# Reading a nanobody interface with a bacterial AMP-binding enzyme

The target is a bacterial AMP-binding enzyme, possibly a single domain of it: GPFDVESALIEHPAVIEAAVIGKPDPERTELVKAFVVLQPQFRADAALAEELKQHVRKRLSAHAYPREVEFVDELPKTPSGKIQRFLLRNQEIAKAQAGVN

The starting binder is a nanobody (VHH): QVQLQESGGGLVQPGGSLRLSCAASGLPFSYLVMGWFRQAPGKEREFVAMISSSGDRTDYADSVKGRFTISRDNGKNTVYLQMDSLKPEDTAVYYCAAEYILSINWRSPSSYVSWGQGTQVTVSS

The predicted pose of the binder on its target:
Amino acid sequence: GPFDVESALIEHPAVIEAAVIGKPDPERTELVKAFVVLQPQFRADAALAEELKQHVRKRLSAHAYPREVEFVDELPKTPSGKIQRFLLRNQEIAKAQAGVN
Amino acid sequence: QVQLQESGGGLVQPGGSLRLSCAASGLPFSYLVMGWFRQAPGKEREFVAMISSSGDRTDYADSVKGRFTISRDNGKNTVYLQMDSLKPEDTAVYYCAAEYILSINWRSPSSYVSWGQGTQVTVSS
């Protein structure tokens, strides 16, 4: 599940925190997407994104990894510190609908 | 669906000041990362300033740093752009923008998912 993917991501030394959602996908029912906040000494680039995907694949299974990784500066949280994954979903829906209307 | 409405634009002489406001509705204001962008005729929309949802992070384009200040008022669901020492080069339509996540590319217009309709600022020489 998404919590297993998040837990695997957080084990990586580059990752401060991670949140995982399922986003709608035209060719799949859902696509697993991870949002990752990096430790400041690491670069937010495609090589690291691929490294994180392979890290999760090795830790969980050959088919259990995020298909997309997006690096963000901070995750949306409640005042009590809980990550608000609905805002992540809303952003992905808004991006997908930008050219459809 | 977030709705944004700018106000406070107008005509001002060089060296003058204006304060732009952007009221947000349709989502709780405390979730929004807010930005200001501007577009002069024939040019691309360019980054002006950003403030994070918590208010702990701000950023400014080099061309406005030291002259413009972004702030937010949670009680009024509003973000502000205080513009001091205005120059003719600041003449543009100013747009308020919002995103739910502080992306690492916060200077790019493509990072923002909601936009206001713009307010004209004219600095006459």

The site combines a helical stretch of the target, including Phe86, Leu87, Leu88, Gln91, Ala94 and Lys95, with the strand residues Phe35, Glu70, Phe71 and Val72 and a loop running from Asp73 to Pro76. It offers hydrophobic surface beside acidic side chains.

The nanobody, numbered sequentially rather than by an antibody scheme, engages it mostly through CDR3, using Tyr100, Ile101, Leu102, Ile104, Trp106 and Val113. Its Tyr31 in CDR1 lies against the target's Phe86 and Leu87, and its Arg57 in CDR2 forms a salt bridge with the target's Asp73.

All structures and binding effects here are computed, and none has been tested by experiment. Each candidate makes a replacement in the running best, initially the starting design, and is compared with it.

## 1. I104T

Does I104T enhance binding to the target?

Prediction: No, it reduces binding, and the running best stays.

Ile104 in the binder's CDR3 rests against the target's Phe71 and Val72. Threonine is smaller and brings a hydroxyl to this hydrophobic patch, which plausibly makes it a poorer partner. The candidate's position on the target is too uncertain to describe new contacts.

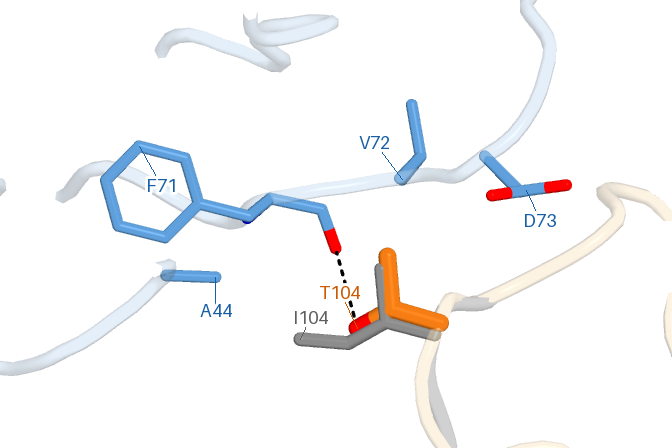
I104T near the target's Phe71, Val72 and Asp73, with the old side chain in gray, the new one in orange and target residues in blue. The close-ups each come from a single predicted structure, whose polar contacts are dashed; the text counts only contacts that most of the models share.

## 2. S103F

Does S103F weaken binding?

Prediction: Yes, it does, by a large margin.

The binder's Ser103 only grazes the target's Asp73, but it sits amid the CDR3 residues that form much of the interface. With phenylalanine, no reliable arrangement of the complex emerges. The ring may crowd the site or reshape the loop, so a residue with little contact is not necessarily free to change.

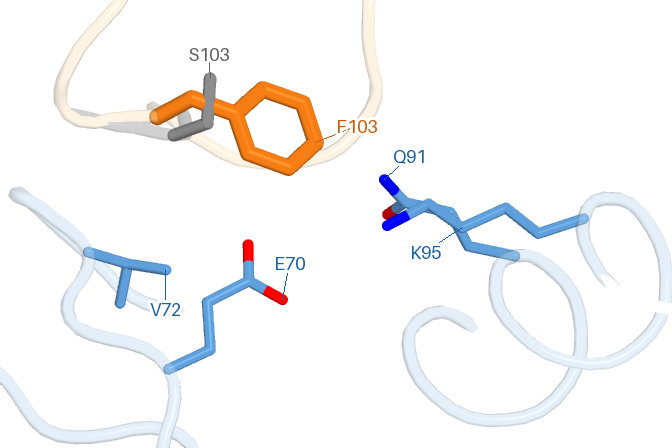
S103F with the target's Glu70, Val72, Gln91 and Lys95.

## 3. S53L

Which better describes the S53L candidate: a stronger binder than the running best, or a weaker one?

Prediction: A far weaker one.

Ser53 in the binder's CDR2 makes no lasting contact with the target, and the leucine candidate cannot be placed with confidence. Since the serine has no evident interaction to lose, the contacts do not explain this result.

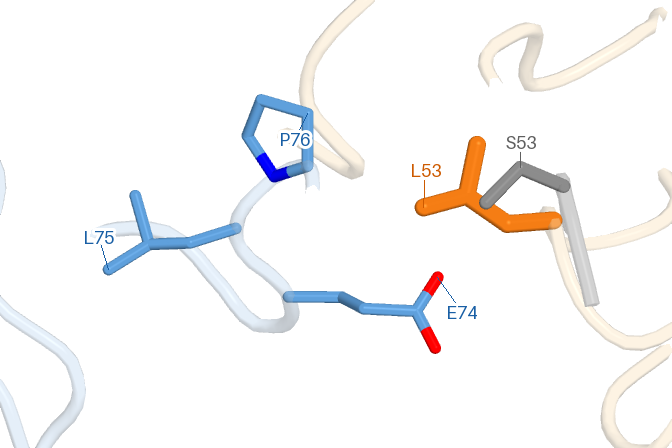
S53L with the target's Glu74, Leu75 and Pro76.

## 4. Y100E

How would you characterise the effect of Y100E on binding?

Prediction: Strongly unfavourable: binding suffers greatly.

The binder's Tyr100 lies along the target's helix, against Leu87, Asn90 and Gln91, and its backbone hydrogen-bonds to Gln91. Glutamate leaves the docking uncertain. A likely reason is that it trades a broad ring for a charged group that is costly to shield from water beside a leucine.

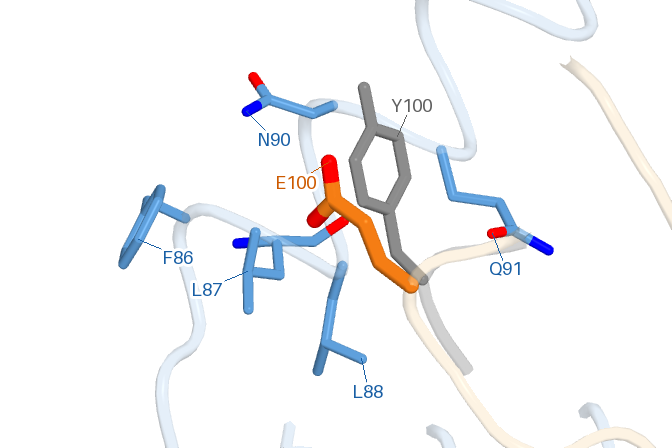
Y100E laid onto the earlier design's pose, with the target's Leu87, Asn90 and Gln91.

## 5. V113R

Does V113R improve binding?

Prediction: No, it sharply reduces binding.

Val113, late in the binder's CDR3, meets the target's Gln91 and Ala94. The arginine candidate yields no dependable model of the complex. Its positive charge may be unwelcome near the target's Lys95, although that repulsion is only an inference.

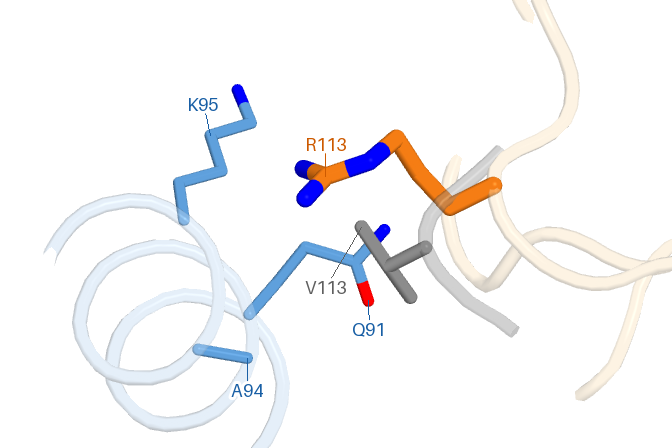
V113R with the target's Gln91, Ala94 and Lys95.

## 6. S53N

Does S53N weaken binding?

Prediction: No, binding looks unaffected, and the running best stays.

Where the binder's Ser53 has no steady partner, asparagine just brushes the target's Glu74. The binder's Leu102 also gains a backbone-to-backbone hydrogen bond with Glu74. These additions bring no clear benefit, but they show that position 53 tolerates a modest polar side chain.

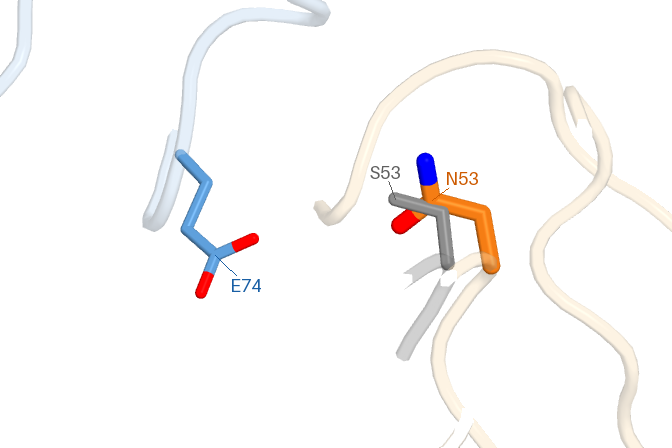
S53N with the target's Glu74.

## 7. S52Y

Is the S52Y candidate a stronger binder than the running best, or a weaker one?

Prediction: Neither; it binds about equivalently and is not kept.

Ser52 in the binder's CDR2 has no regular contact with the target. Tyrosine reaches the target's Glu74, leaning against it and forming a hydrogen bond. Such a bond must compete with water around the carboxylate, which may be why it adds so little.

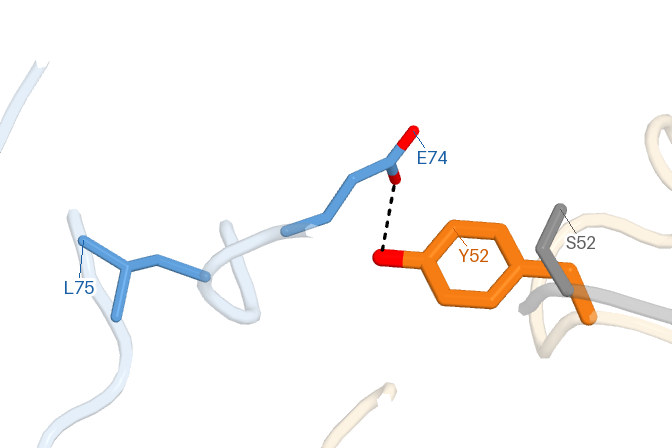
S52Y with the target's Glu74 and Leu75.

## 8. I104V

What effect does I104V have on binding?

Prediction: Neutral: binding is essentially unaltered, so isoleucine stays.

Valine at binder position 104 preserves isoleucine's contacts with the target's Phe71 and Val72 and also touches Asp73. Valine and threonine have nearly the same shape, yet only threonine lowers predicted binding. The comparison suggests that nonpolar character matters more here than isoleucine's extra carbon.

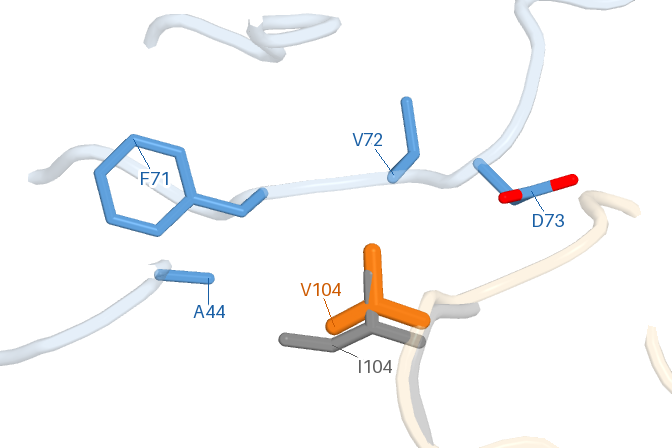
I104V with the target's Phe71, Val72 and Asp73.

## 9. W106D

Does W106D enhance binding?

Prediction: No, it reduces binding.

Trp106 in the binder's CDR3 rests against the target's Asp73. Aspartate removes that ring and puts one negative charge close to another. The binder's Ile101 gains a backbone hydrogen bond to the target's Gln91, apparently too little to offset the lost packing and likely repulsion.

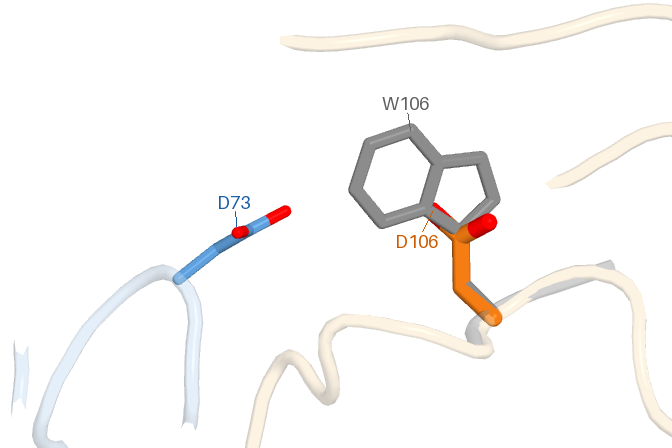
W106D with the target's Asp73.

## 10. E99S

Does E99S weaken binding?

Prediction: No, it strengthens it, and this candidate becomes the running best.

Glu99 in the binder's CDR3 makes only glancing contact with the target's Gln91, whereas serine hydrogen-bonds to it. Elsewhere, the binder's Ser111 gains a backbone hydrogen bond to Gln91, and its Ile104 pairs backbone to backbone with the target's Phe71. A small, uncharged residue may let the whole loop settle more snugly.

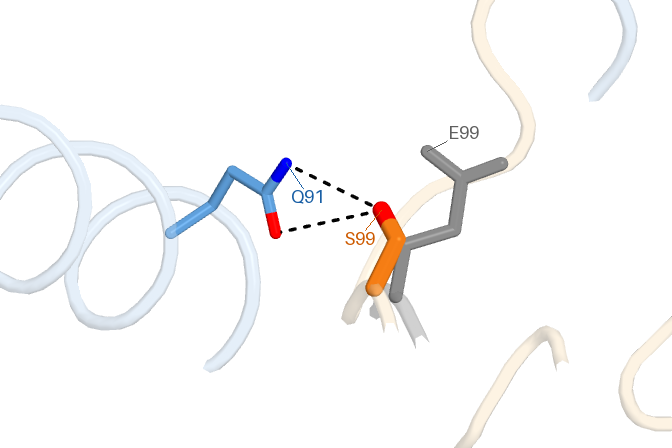
E99S with the target's Gln91.

## 11. I104R

Which better describes the I104R candidate: a stronger binder than the running best, now carrying E99S, or a weaker one?

Prediction: A weaker one.

Arginine still touches the target's Phe71 and Val72 and adds a salt bridge with Asp73, but isoleucine's backbone bond to Phe71 disappears. Although the binder's Leu102 gains a backbone bond with Glu74, its Tyr31, Ile101 and Trp106 lose their packing against the target's Phe86, Gln91 and Asp73, respectively. The salt bridge seems not to repay this disturbance, consistent with position 104 preferring a compact nonpolar residue.

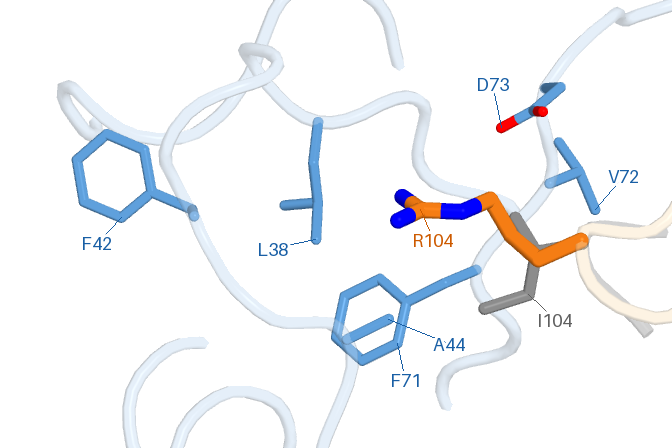
I104R with the target's Ala44, Phe71, Val72 and Asp73.

## 12. Y100D

How would you describe the effect of Y100D on binding?

Prediction: Very unfavourable: binding falls steeply.

Aspartate replaces the binder's ring beside the target's Leu87, Asn90 and Gln91, and again the complex cannot be modelled reliably. Both acidic replacements fare badly, though they cannot separate the cost of losing the ring from that of adding a charge.

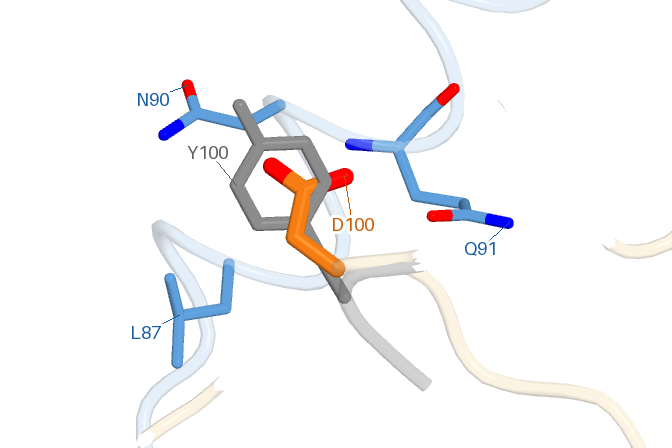
Y100D laid onto the earlier design's pose, with the target's Leu87, Asn90 and Gln91.

## 13. V113Y

Does V113Y enhance binding?

Prediction: No, binding is about the same, so valine stays.

In the running best, the binder's Val113 touches the target's Gln91, Ala94 and Lys95, and tyrosine does likewise. Other contacts shuffle: the binder's Tyr31 trades Phe86 for Pro76 and Lys77, its Ile101 trades Gln91 for Val72, and its Tyr100 loses Asn90. Tolerance of this large ring suggests that arginine's problem is charge more than bulk, though arginine was tried before E99S.

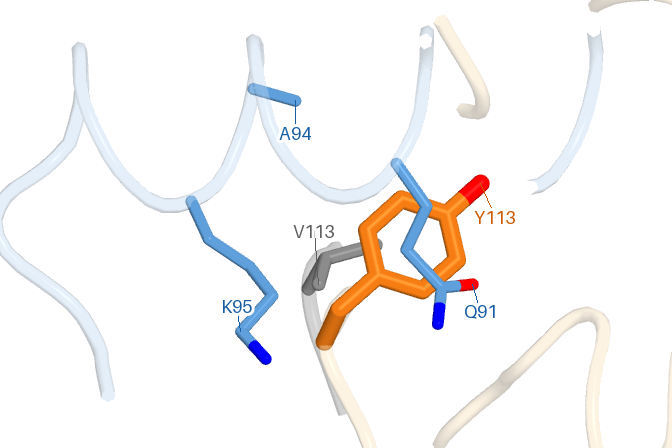
V113Y with the target's Gln91, Ala94 and Lys95.

## 14. I101N

Does I101N weaken binding?

Prediction: Yes, it does.

The binder's Ile101 nestles against the target's Phe35, Leu88 and Gln91. Asparagine touches Phe35, Val72 and Leu88 and hydrogen-bonds to Glu70 and Gln91, but these bonds probably do not repay burying an amide among hydrophobic residues.

The surroundings also shift. The binder's Tyr31 exchanges Phe86 for Pro76 and Lys77, its Leu102 gains a backbone bond with Glu74, and its Tyr100 and Trp106 lose Asn90 and Asp73, respectively.

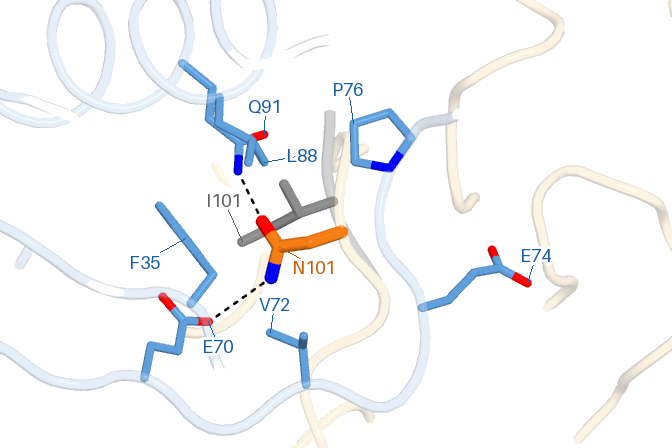
I101N with the target's Phe35, Glu70, Val72, Leu88 and Gln91.

## 15. F29L

Is the F29L candidate a stronger binder than the running best, or a weaker one?

Prediction: A stronger binder, so F29L joins E99S in the running best.

Neither phenylalanine nor leucine at this position in the binder's CDR1 stays in touch with the target, so contacts do not account for the gain. An indirect effect on the loop's shape is possible.

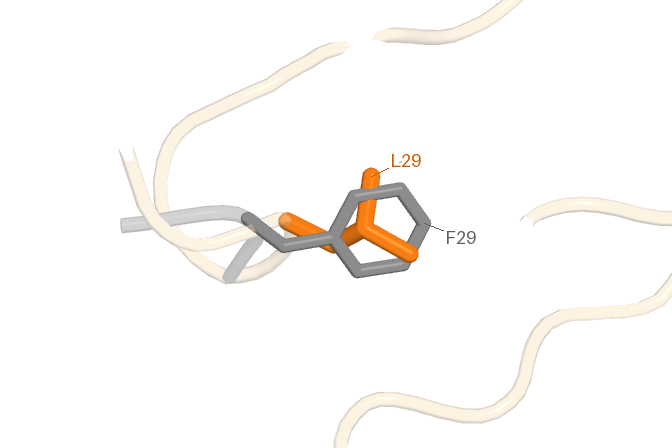
F29L, with no target residue close enough to be drawn.

## 16. S53W

How would you characterise the effect of S53W on binding?

Prediction: Favourable: binding improves, and the replacement is kept.

Tryptophan at binder position 53 spreads across the target's Glu74, Leu75 and Pro76, where serine has no steady contact. The binder's Tyr31 loses touch with the target's Gln84, but the new surface appears to outweigh that.

Hydrophobicity alone cannot be the reason, since leucine here is predicted to do far worse and asparagine to change little. The broad, flat ring may particularly suit this loop, although only tryptophan was tried with E99S and F29L present.

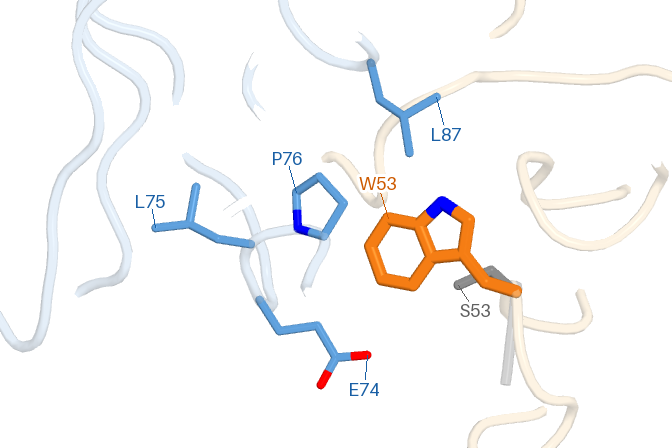
S53W with the target's Glu74, Leu75, Pro76 and Leu87.

## The resulting design

The best design overall is F29L/S53W/E99S: QVQLQESGGGLVQPGGSLRLSCAASGLPLSYLVMGWFRQAPGKEREFVAMISWSGDRTDYADSVKGRFTISRDNGKNTVYLQMDSLKPEDTAVYYCAASYILSINWRSPSSYVSWGQGTQVTVSS

It is predicted to bind far better than the starting nanobody, and its interface is modelled with confidence.

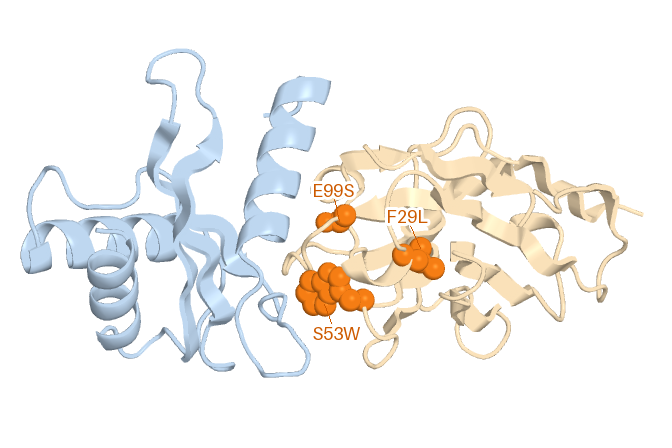
The whole final complex, with the target in pale blue, the binder in pale orange and side chains that differ from the start as orange spheres.

## What this target wants from a binder

The predictions favour a largely hydrophobic CDR3 secured by hydrogen bonds. On the binder, that means keeping Tyr100 against the target's Leu87, Asn90 and Gln91, Ile101 against Phe35 and Leu88, and isoleucine or valine at 104 beside Phe71. Serine at 99 bonds to the target's Gln91, Trp106 covers Asp73, and either valine or tyrosine suits 113. Outside CDR3, the models prefer tryptophan at 53 over the target's Glu74 to Pro76, and leucine at 29 for reasons that remain unclear.

The binder's Tyr31, Arg57 and Leu102 also hold the interface throughout the change from starting to final design, but no candidate replaces them. Its Asp56, likewise untested, ends up near the like charge of the target's Glu74.

The predictions disfavour acidic residues at binder positions 100 and 106, arginine at 104 or 113, asparagine at 101, threonine at 104, phenylalanine at 103 and leucine at 53. In these models, a new hydrogen bond or salt bridge does not make up for disturbing a well-fitted hydrophobic contact.